# An antibody Fv against a Rhodospirillales helix-turn-helix regulator

Our target is a helix-turn-helix transcriptional regulator from Rhodospirillales.

Target sequence: MQPQEVKAWRERHGWSQKEAAAALGIGKSTLESYERGYRSEDKRPVVVPKTIRLAMAALDMGVTDYKPPKMP

Starting binder, numbered sequentially along each chain: VH: QVQLEQSGAEVKKPGSSVKVSCKASGPTNDNGSVSWVRQAPGQGLEWMGRIHPFFGFTNYAQKFQGRVTFTADKSTATSYMELRSLKSEDTAVYYCARIDLLLGLVIKEVWGLGTTVTVSS VL: DIVMTQSPLSLPVIPGEPASISCRSSQSLVNSEGLNFLDWYLQKPGQSPQLLIYLGSNRASGVPDRFSGSGSGTDFTLTISRVEAEDVGVYYCLQSVNSKLLTFGGGTKLEIK

This is the structural model for those sequences.
Amino acid sequence: MQPQEVKAWRERHGWSQKEAAAALGIGKSTLESYERGYRSEDKRPVVVPKTIRLAMAALDMGVTDYKPPKMP
Amino acid sequence: QVQLEQSGAEVKKPGSSVKVSCKASGPTNDNGSVSWVRQAPGQGLEWMGRIHPFFGFTNYAQKFQGRVTFTADKSTATSYMELRSLKSEDTAVYYCARIDLLLGLVIKEVWGLGTTVTVSS
Amino acid sequence: DIVMTQSPLSLPVIPGEPASISCRSSQSLVNSEGLNFLDWYLQKPGQSPQLLIYLGSNRASGVPDRFSGSGSGTDFTLTISRVEAEDVGVYYCLQSVNSKLLTFGGGTKLEIK
């Protein structure tokens, strides 16, 4: 997942970095590093975790929290 | 299809407050922001701001900052707009709407029918 | 604030003829992906607004083919290839590139001559 794709995802939601981070349940600096593609402290590449990518997909579908399915 | 059901018309005196409700009904999930848009008689559409009903994120147009408050009750799927210190210029139809088009494939645009607020002495 | 300017203010049209409505913004409406955050709405008499076009050029579900959107950046056009009586109403453009302050254009009233 490319840094520009993270930023575009946030822009499609109309969120600030602080808001998008809150929606994902992560720190603002963590979201900033995803949008940059590296950590500012040591310039190491940053990979967006699969859990975060799945959370982004859930938010795109309007799902904001896990709800167990109703069982018959 | 989601529907937005708004509270009924209100007649108010200058200096008072009004609180308009907007209830989401039909097949719904937690989802996108609710915008408040007003339209004075014979005038265009004016965006007042928005609230994300689950996360509580709010944005207020500067013109209304300090005079308007958006709240939401997740348990009833209802959003509220409260406008204080009413003036005759606040006479308008007030709409709630989901106009976040990021999710046009998943979350469709929808408008309430509007709530007429008349401010007269 | 992003200022949205629509022209003309009033547009009388003969049924069956084309119509064109302009929307200009004071700033670019392009996001980091190159998408134009410009939508078109129609408010028919006595009704709530309804979406026609999103992201510059995409027709909303159920919108007839005679409606099309074009333009990019700061200059956008809504075109109706053949106006019908049901198209009467006020057309508004909306920018959402500024997530903290959405802005409608002033509106264009389409009327049958």

Every structure and binding effect we discuss is a computed prediction, and none is a measurement.

## The CDR-H1, H2, H3 and L3 loops

We begin with VH F55H in CDR-H2 and VH L102K in CDR-H3. With these in place, the binder is predicted to fall far below the starting design, our running best. VH Phe55 lies against the target's Trp15, Ala23, Leu59 and Thr64, and VH Leu102 against its Arg12 and His13. (Residues without VH or VL are always the target's.) The mutant has no reliable pose, perhaps because polar side chains replace greasy ones.

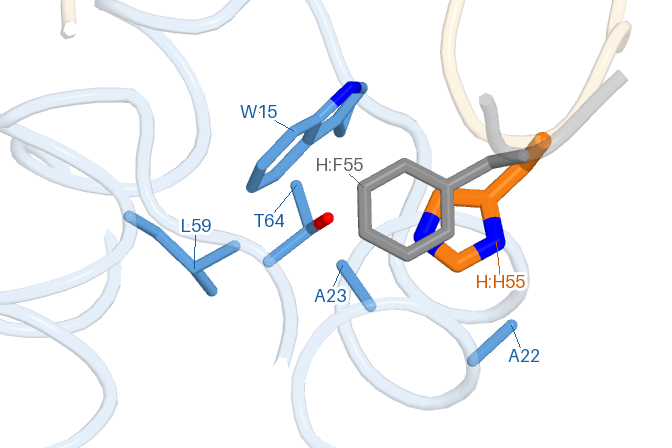
VH F55H near Trp15, Ala23, Leu59 and Thr64, with the old side chain gray, the new one orange and target residues blue. Only one of the repeated predictions is pictured each time, with dashes for its possible hydrogen bonds; only those that persist from model to model count as bonds in the text.

Next come VH N31F in CDR-H1, VH F54Y and VH D100E. This variant's predicted affinity rises above the running best. VH Asn31 rests on Gly62, whereas phenylalanine there makes a backbone-to-backbone hydrogen bond with it and packs on Thr64. VH Tyr54 keeps the old Thr64 contact, and VH Glu100, like the aspartate, only grazes the target. VL Ser99 gains a bond to the Glu11 backbone, while VL Ser32 loses its bonding to Glu11. We cannot divide the credit, and we carry all three mutations forward.

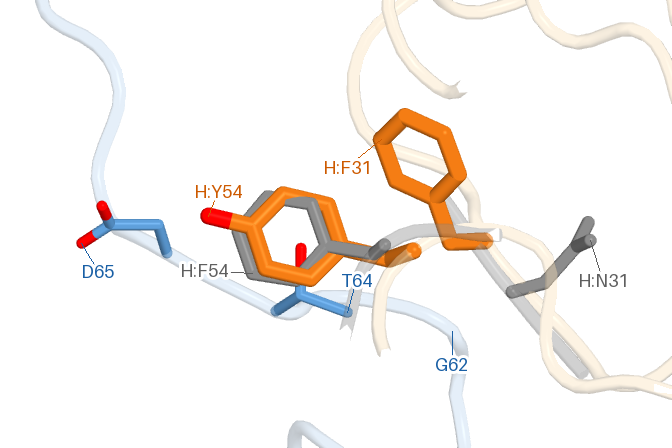
VH N31F and F54Y beside Gly62, Thr64 and Asp65.

Now take VH E100A with VL S99G in CDR-L3. Computed binding strength seems higher than for the running best. VH position 100 goes from brushing His13 to no lasting contact. VL Ser99 bonds to the Glu11 and Gly14 backbones and touches Arg12, while glycine keeps just a backbone link to Glu11. Removing side chains may ease the fit or spare a poorly paired charge. This mutant becomes the running best.

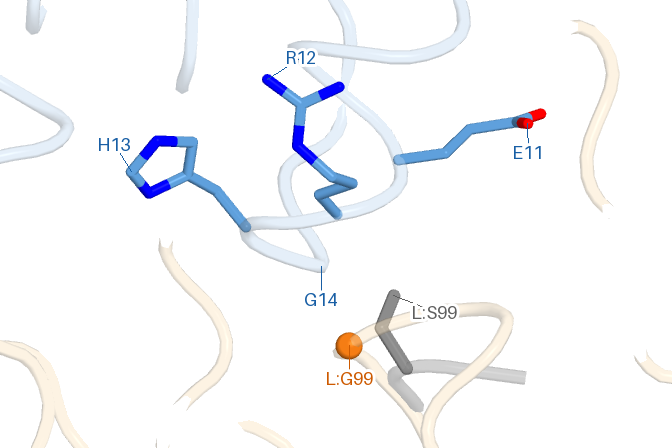
VL S99G beside Glu11, Arg12, His13 and Gly14.

## From Asp60 to Lys67, and around Arg12

With VH N29L and VH Y54F in place, the binder is predicted to match the running best, so we keep neither. VH Asn29 rests on Lys67 and leucine lets go, while either ring at VH position 54 covers Thr64. The hydroxyl looks dispensable.

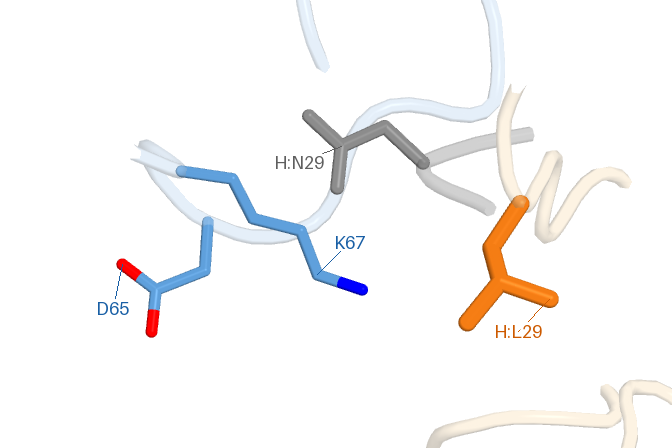
VH N29L near Asp65 and Lys67.

For VH L101T with VH L102A, modelled affinity probably stays level with the running best. VH position 101 skims Arg12 before and after. VH Ala102 gives up the leucine's packing on Asp60, but VH Val106 takes it up, which may compensate.

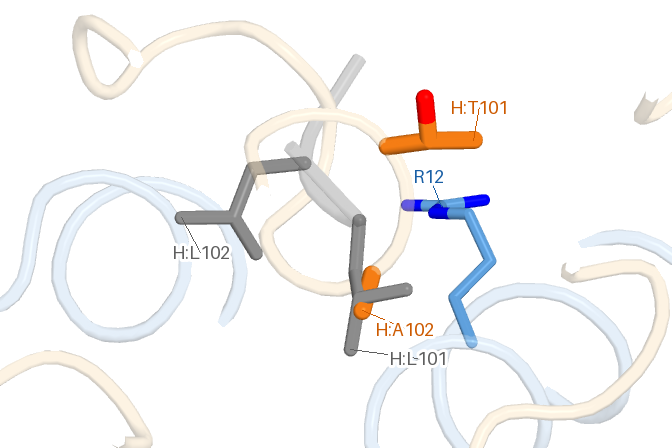
VH L101T and L102A near Arg12, with the old binder laid onto the new pose.

Predicted binding for VH F31N with VH L105V seems level with the running best. VH Asn31 keeps the backbone bond to Gly62 and adds a hydrogen bond to Thr64, so that backbone link needs no aromatic ring. VH position 105 stays marginal, shifting from Asp60 to Met61.

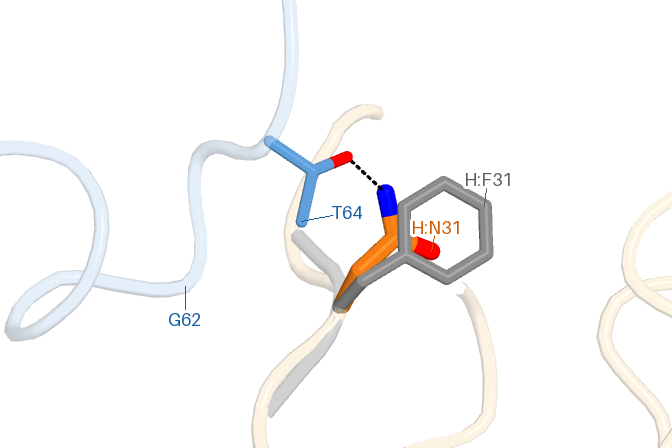
VH F31N beside Gly62 and Thr64.

Add VH D30L, VH K108I and VL F37Q, and the binder is expected to match the running best. VH Leu30 forms a backbone bond with Gly62, which the aspartate only brushes. VH Ile108 trades the lysine's bond to the Met61 backbone for packing, and VL Gln37, in CDR-L1, still lies on Arg12. VH Arg50 swaps the His13 backbone for that of Arg12. These exchanges seem to balance.

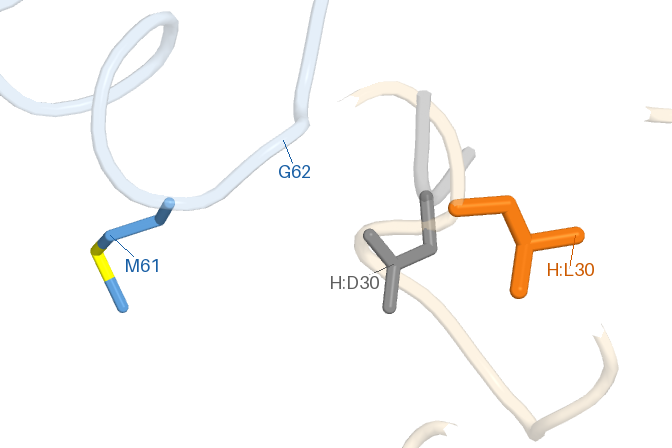
VH D30L beside Met61 and Gly62.

With VH L105I, VL S32L and VL F37Y, predicted affinity probably stays level with the running best. VH Ile105 and VL Leu32 turn glancing contacts into packing, on Met61 and on Lys7 and Ala8 respectively, while VL Tyr37 loosens the hold on Arg12. The added hydrophobic contact brings no net gain.

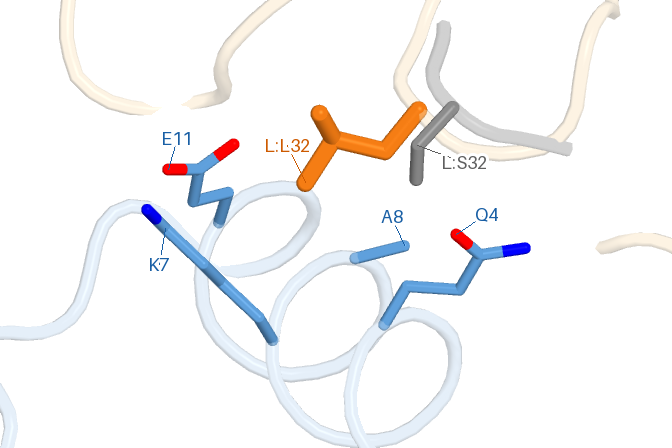
VL S32L near Gln4, Lys7, Ala8 and Glu11.

## The Gly14–Trp15 loop and the helix before it

We turn to VH R50Y and VH N59Q in CDR-H2, with VL K100R in CDR-L3. Computed binding seems far weaker than for the running best. VH Arg50 bonds to the His13 and Gly14 backbones, but tyrosine reaches only Gly14. VH Gln59 loses a faint Gly14 contact, and VL Gly99 loses its Glu11 bond. VL Arg100 still covers Gly14 and adds a bond to it and a salt bridge to Glu19, evidently too little to compensate.

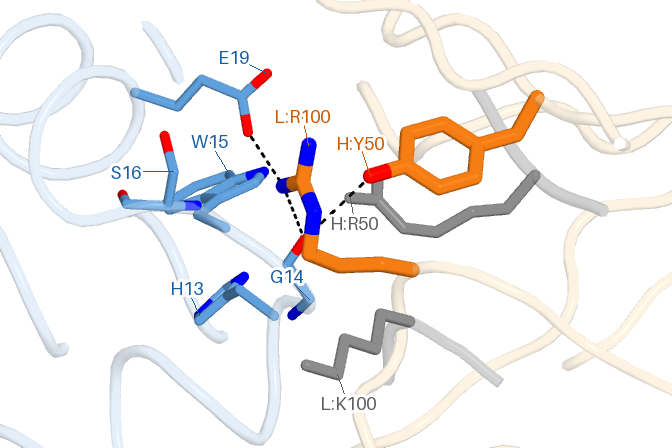
VL K100R and VH R50Y near His13, Gly14, Trp15 and Glu19.

With VH T28E and VH H52M, the binder is predicted to underperform the running best by a wide margin. VH Glu28 turns a slight touch on Lys67 into a salt bridge, and VH Met52 packs on Trp15 as the histidine does. However, VH Phe31 loses its Gly62 bond. Perhaps a flexible chain seats the loops less well than a flat ring.

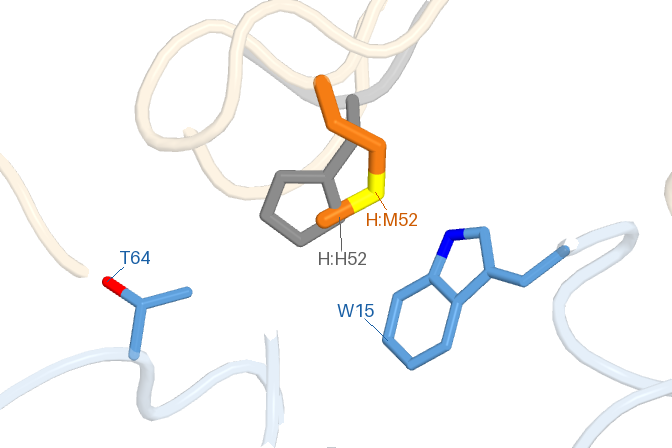
VH H52M beside Trp15 and Thr64.

For VH H52L with VL E33Q, predicted affinity sinks far below the running best. No dependable pose emerges. The mutations remove the ring against Trp15 and the charge with which VL Glu33, resting on Ala8, pairs with Arg12. Either loss could outweigh relieving that glutamate's repulsion from Glu5.

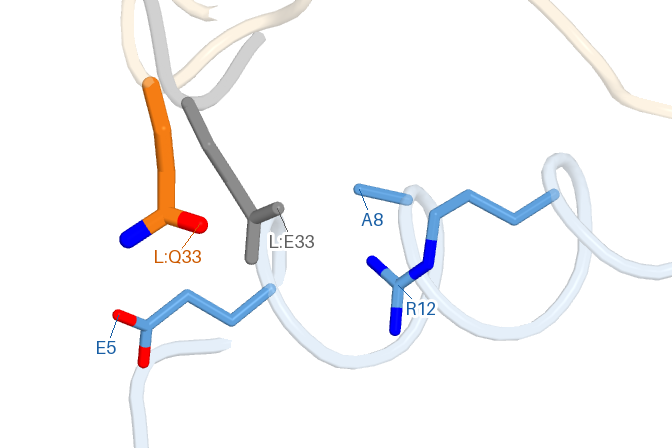
VL E33Q near Glu5, Ala8 and Arg12, with the mutant laid onto the earlier design's pose.

Modelled binding for VH R50K, F57L and L105F seems lower than for the running best. VH Lys50 holds the His13 backbone but loses Gly14, plausibly because it lacks arginine's broad spread of hydrogen-bond donors. VH Leu57 still meets Trp15 and Glu19, and VH Phe105 gains packing on Met61.

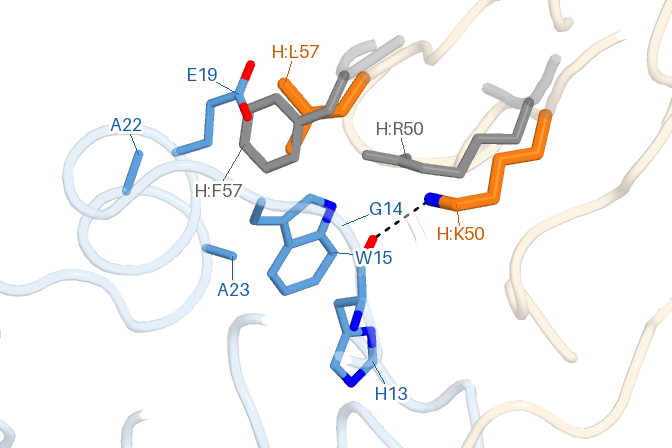
VH F57L and R50K near His13, Gly14, Trp15 and Glu19.

With VH H52I, VH L103G and VL E33L, the binder is expected to fall well short of the running best. Its placement is uncertain. VH Leu103 hardly reaches Arg12, so suspicion falls more on the histidine at Trp15 and the salt bridge to Arg12, again removed together.

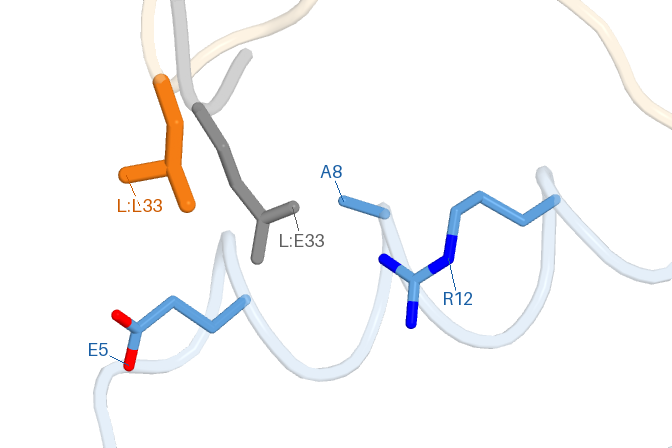
VL E33L near Glu5, Ala8 and Arg12, with the mutant laid onto the earlier design's pose.

For VH R50Y, H52R and F57L, computed affinity drops far below the running best. The original side chains grip the His13–Gly14 backbone, Trp15 and Glu19. Changing them together leaves no trustworthy pose, so we cannot single one out.

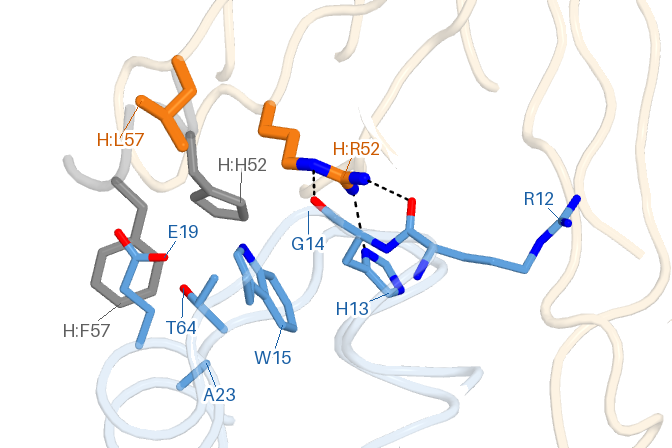
VH H52R and F57L near Arg12, His13, Gly14, Trp15 and Glu19.

## Around Glu11, Glu19 and Gly62

Predicted binding for VH D30H with VL G99E seems much lower than for the running best. VH His30 improves on the aspartate's light touch, bonding to the Met61 backbone and packing on Val63. VL Glu99 meets Gly14 but forfeits the Glu11 backbone bond, and VH Arg50 loses His13. A long, charged side chain may crowd this spot.

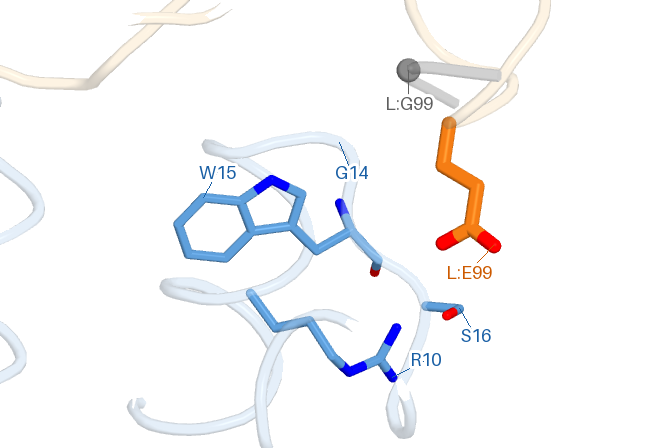
VL G99E near Arg10, Gly14, Trp15 and Ser16, with the old binder laid onto the new pose.

With VH F57L, VH L102M and VL N31R, the binder is predicted to trail the running best badly. VH Leu57 keeps Trp15 and Glu19, while VH Met102 leaves Asp60. VL Arg31 replaces a faint Ala8 contact with packing and a salt bridge to Glu11, though VL Glu33 slips off Ala8. These contacts do not explain so large a drop.

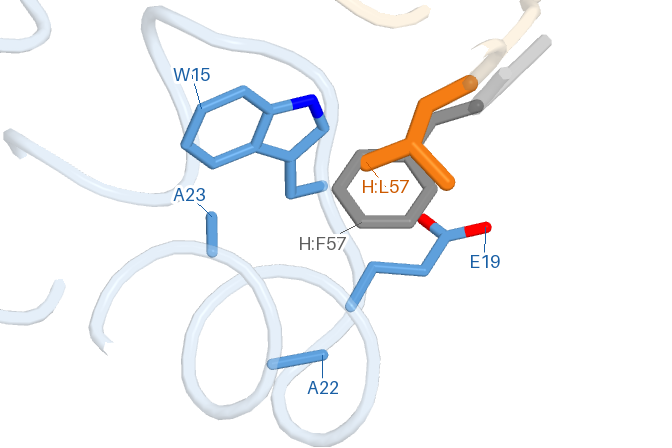
VH F57L beside Trp15, Glu19, Ala22 and Ala23.

For VH F57Y, L101A and L103Q, modelled affinity probably stays level with the running best. VH Tyr57 keeps the ring's packing and adds a bond to the Glu19 backbone. VH Ala101 still skims Arg12, while VH Gln103 moves from there to bond with the Leu59 and Asp60 backbones. Every mutant with leucine at VH position 57 scores lower, hinting that a ring matters.

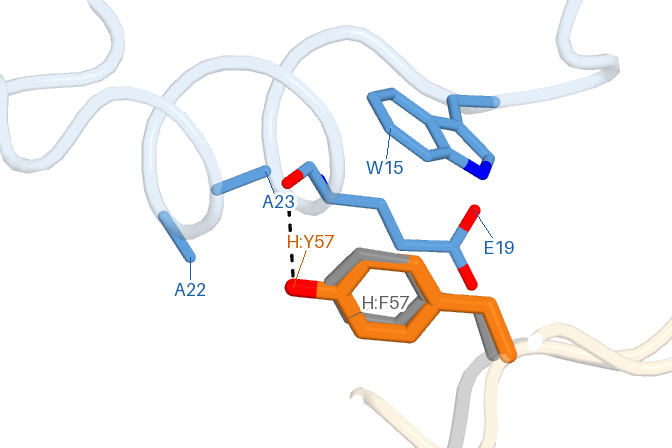
VH F57Y beside Trp15, Glu19, Ala22 and Ala23.

Computed binding for VH F31N, VH N59M and VL N98K seems lower than for the running best. VH Asn31 again bonds to Gly62 and Thr64. VH Met59 loses the slight Gly14 contact, VL Lys98 gives up the asparagine's packing on Glu11, and VH Arg50 loses His13. Since VH F31N was tolerated earlier, its companions are likelier causes.

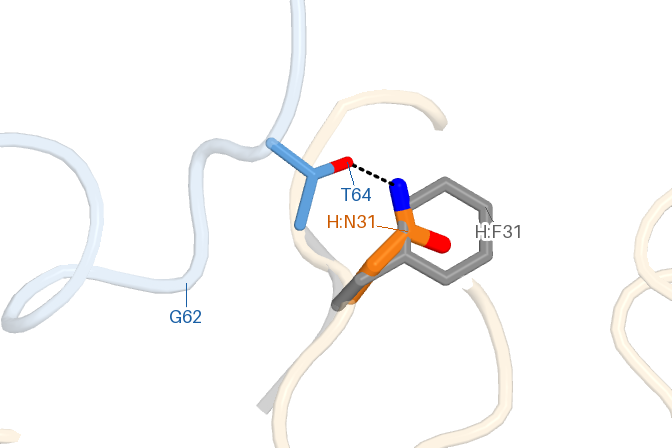
VH F31N next to Gly62 and Thr64.

## The whole interface

The overall best is the third mutant, which differs from the start by VH N31F, F54Y and D100A and VL S99G. Its interface is confidently modelled, and it is predicted to bind far better than the start.

Final design: VH: QVQLEQSGAEVKKPGSSVKVSCKASGPTNDFGSVSWVRQAPGQGLEWMGRIHPYFGFTNYAQKFQGRVTFTADKSTATSYMELRSLKSEDTAVYYCARIALLLGLVIKEVWGLGTTVTVSS VL: DIVMTQSPLSLPVIPGEPASISCRSSQSLVNSEGLNFLDWYLQKPGQSPQLLIYLGSNRASGVPDRFSGSGSGTDFTLTISRVEAEDVGVYYCLQSVNGKLLTFGGGTKLEIK

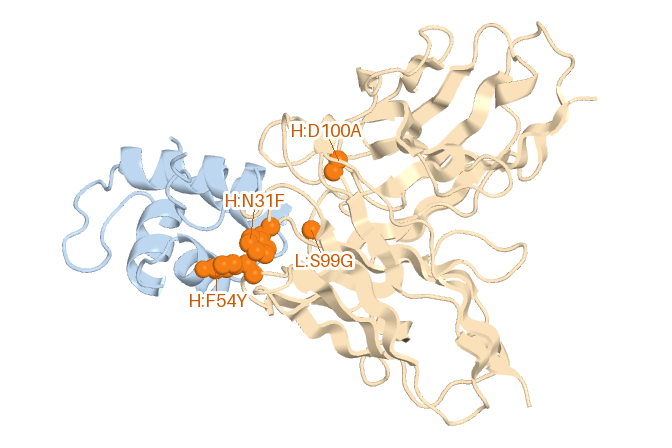
The final complex, with the target pale blue, the binder pale orange and side chains that differ from the start as orange spheres.

So what does this target want? Mutations came in groups, so each preference is an inference. The predictions favor rings around its hydrophobic patch: VH His52 on Trp15, VH Phe55 on Ala23, Leu59 and Thr64, and phenylalanine or tyrosine at VH positions 54 and 57. They favor VH Arg50 donating hydrogen bonds to the His13–Gly14 backbone, and VL Glu33 pairing with Arg12, though that glutamate was only ever changed alongside VH His52.

They also favor small residues at VH position 100 and VL position 99, and backbone links from VL Gly99 to Glu11 and from VH position 31 to Gly62. VH positions 29, 101 and 105 and VL position 37 look more forgiving.

They argue against replacing VH Arg50 or His52, against leucine at VH position 57, and against glutamate at VL position 99. New salt bridges to Glu11, Glu19 or Lys67 all appear in mutants predicted to bind much more weakly, so an added charge pair seems a poor reason to disturb the central fit.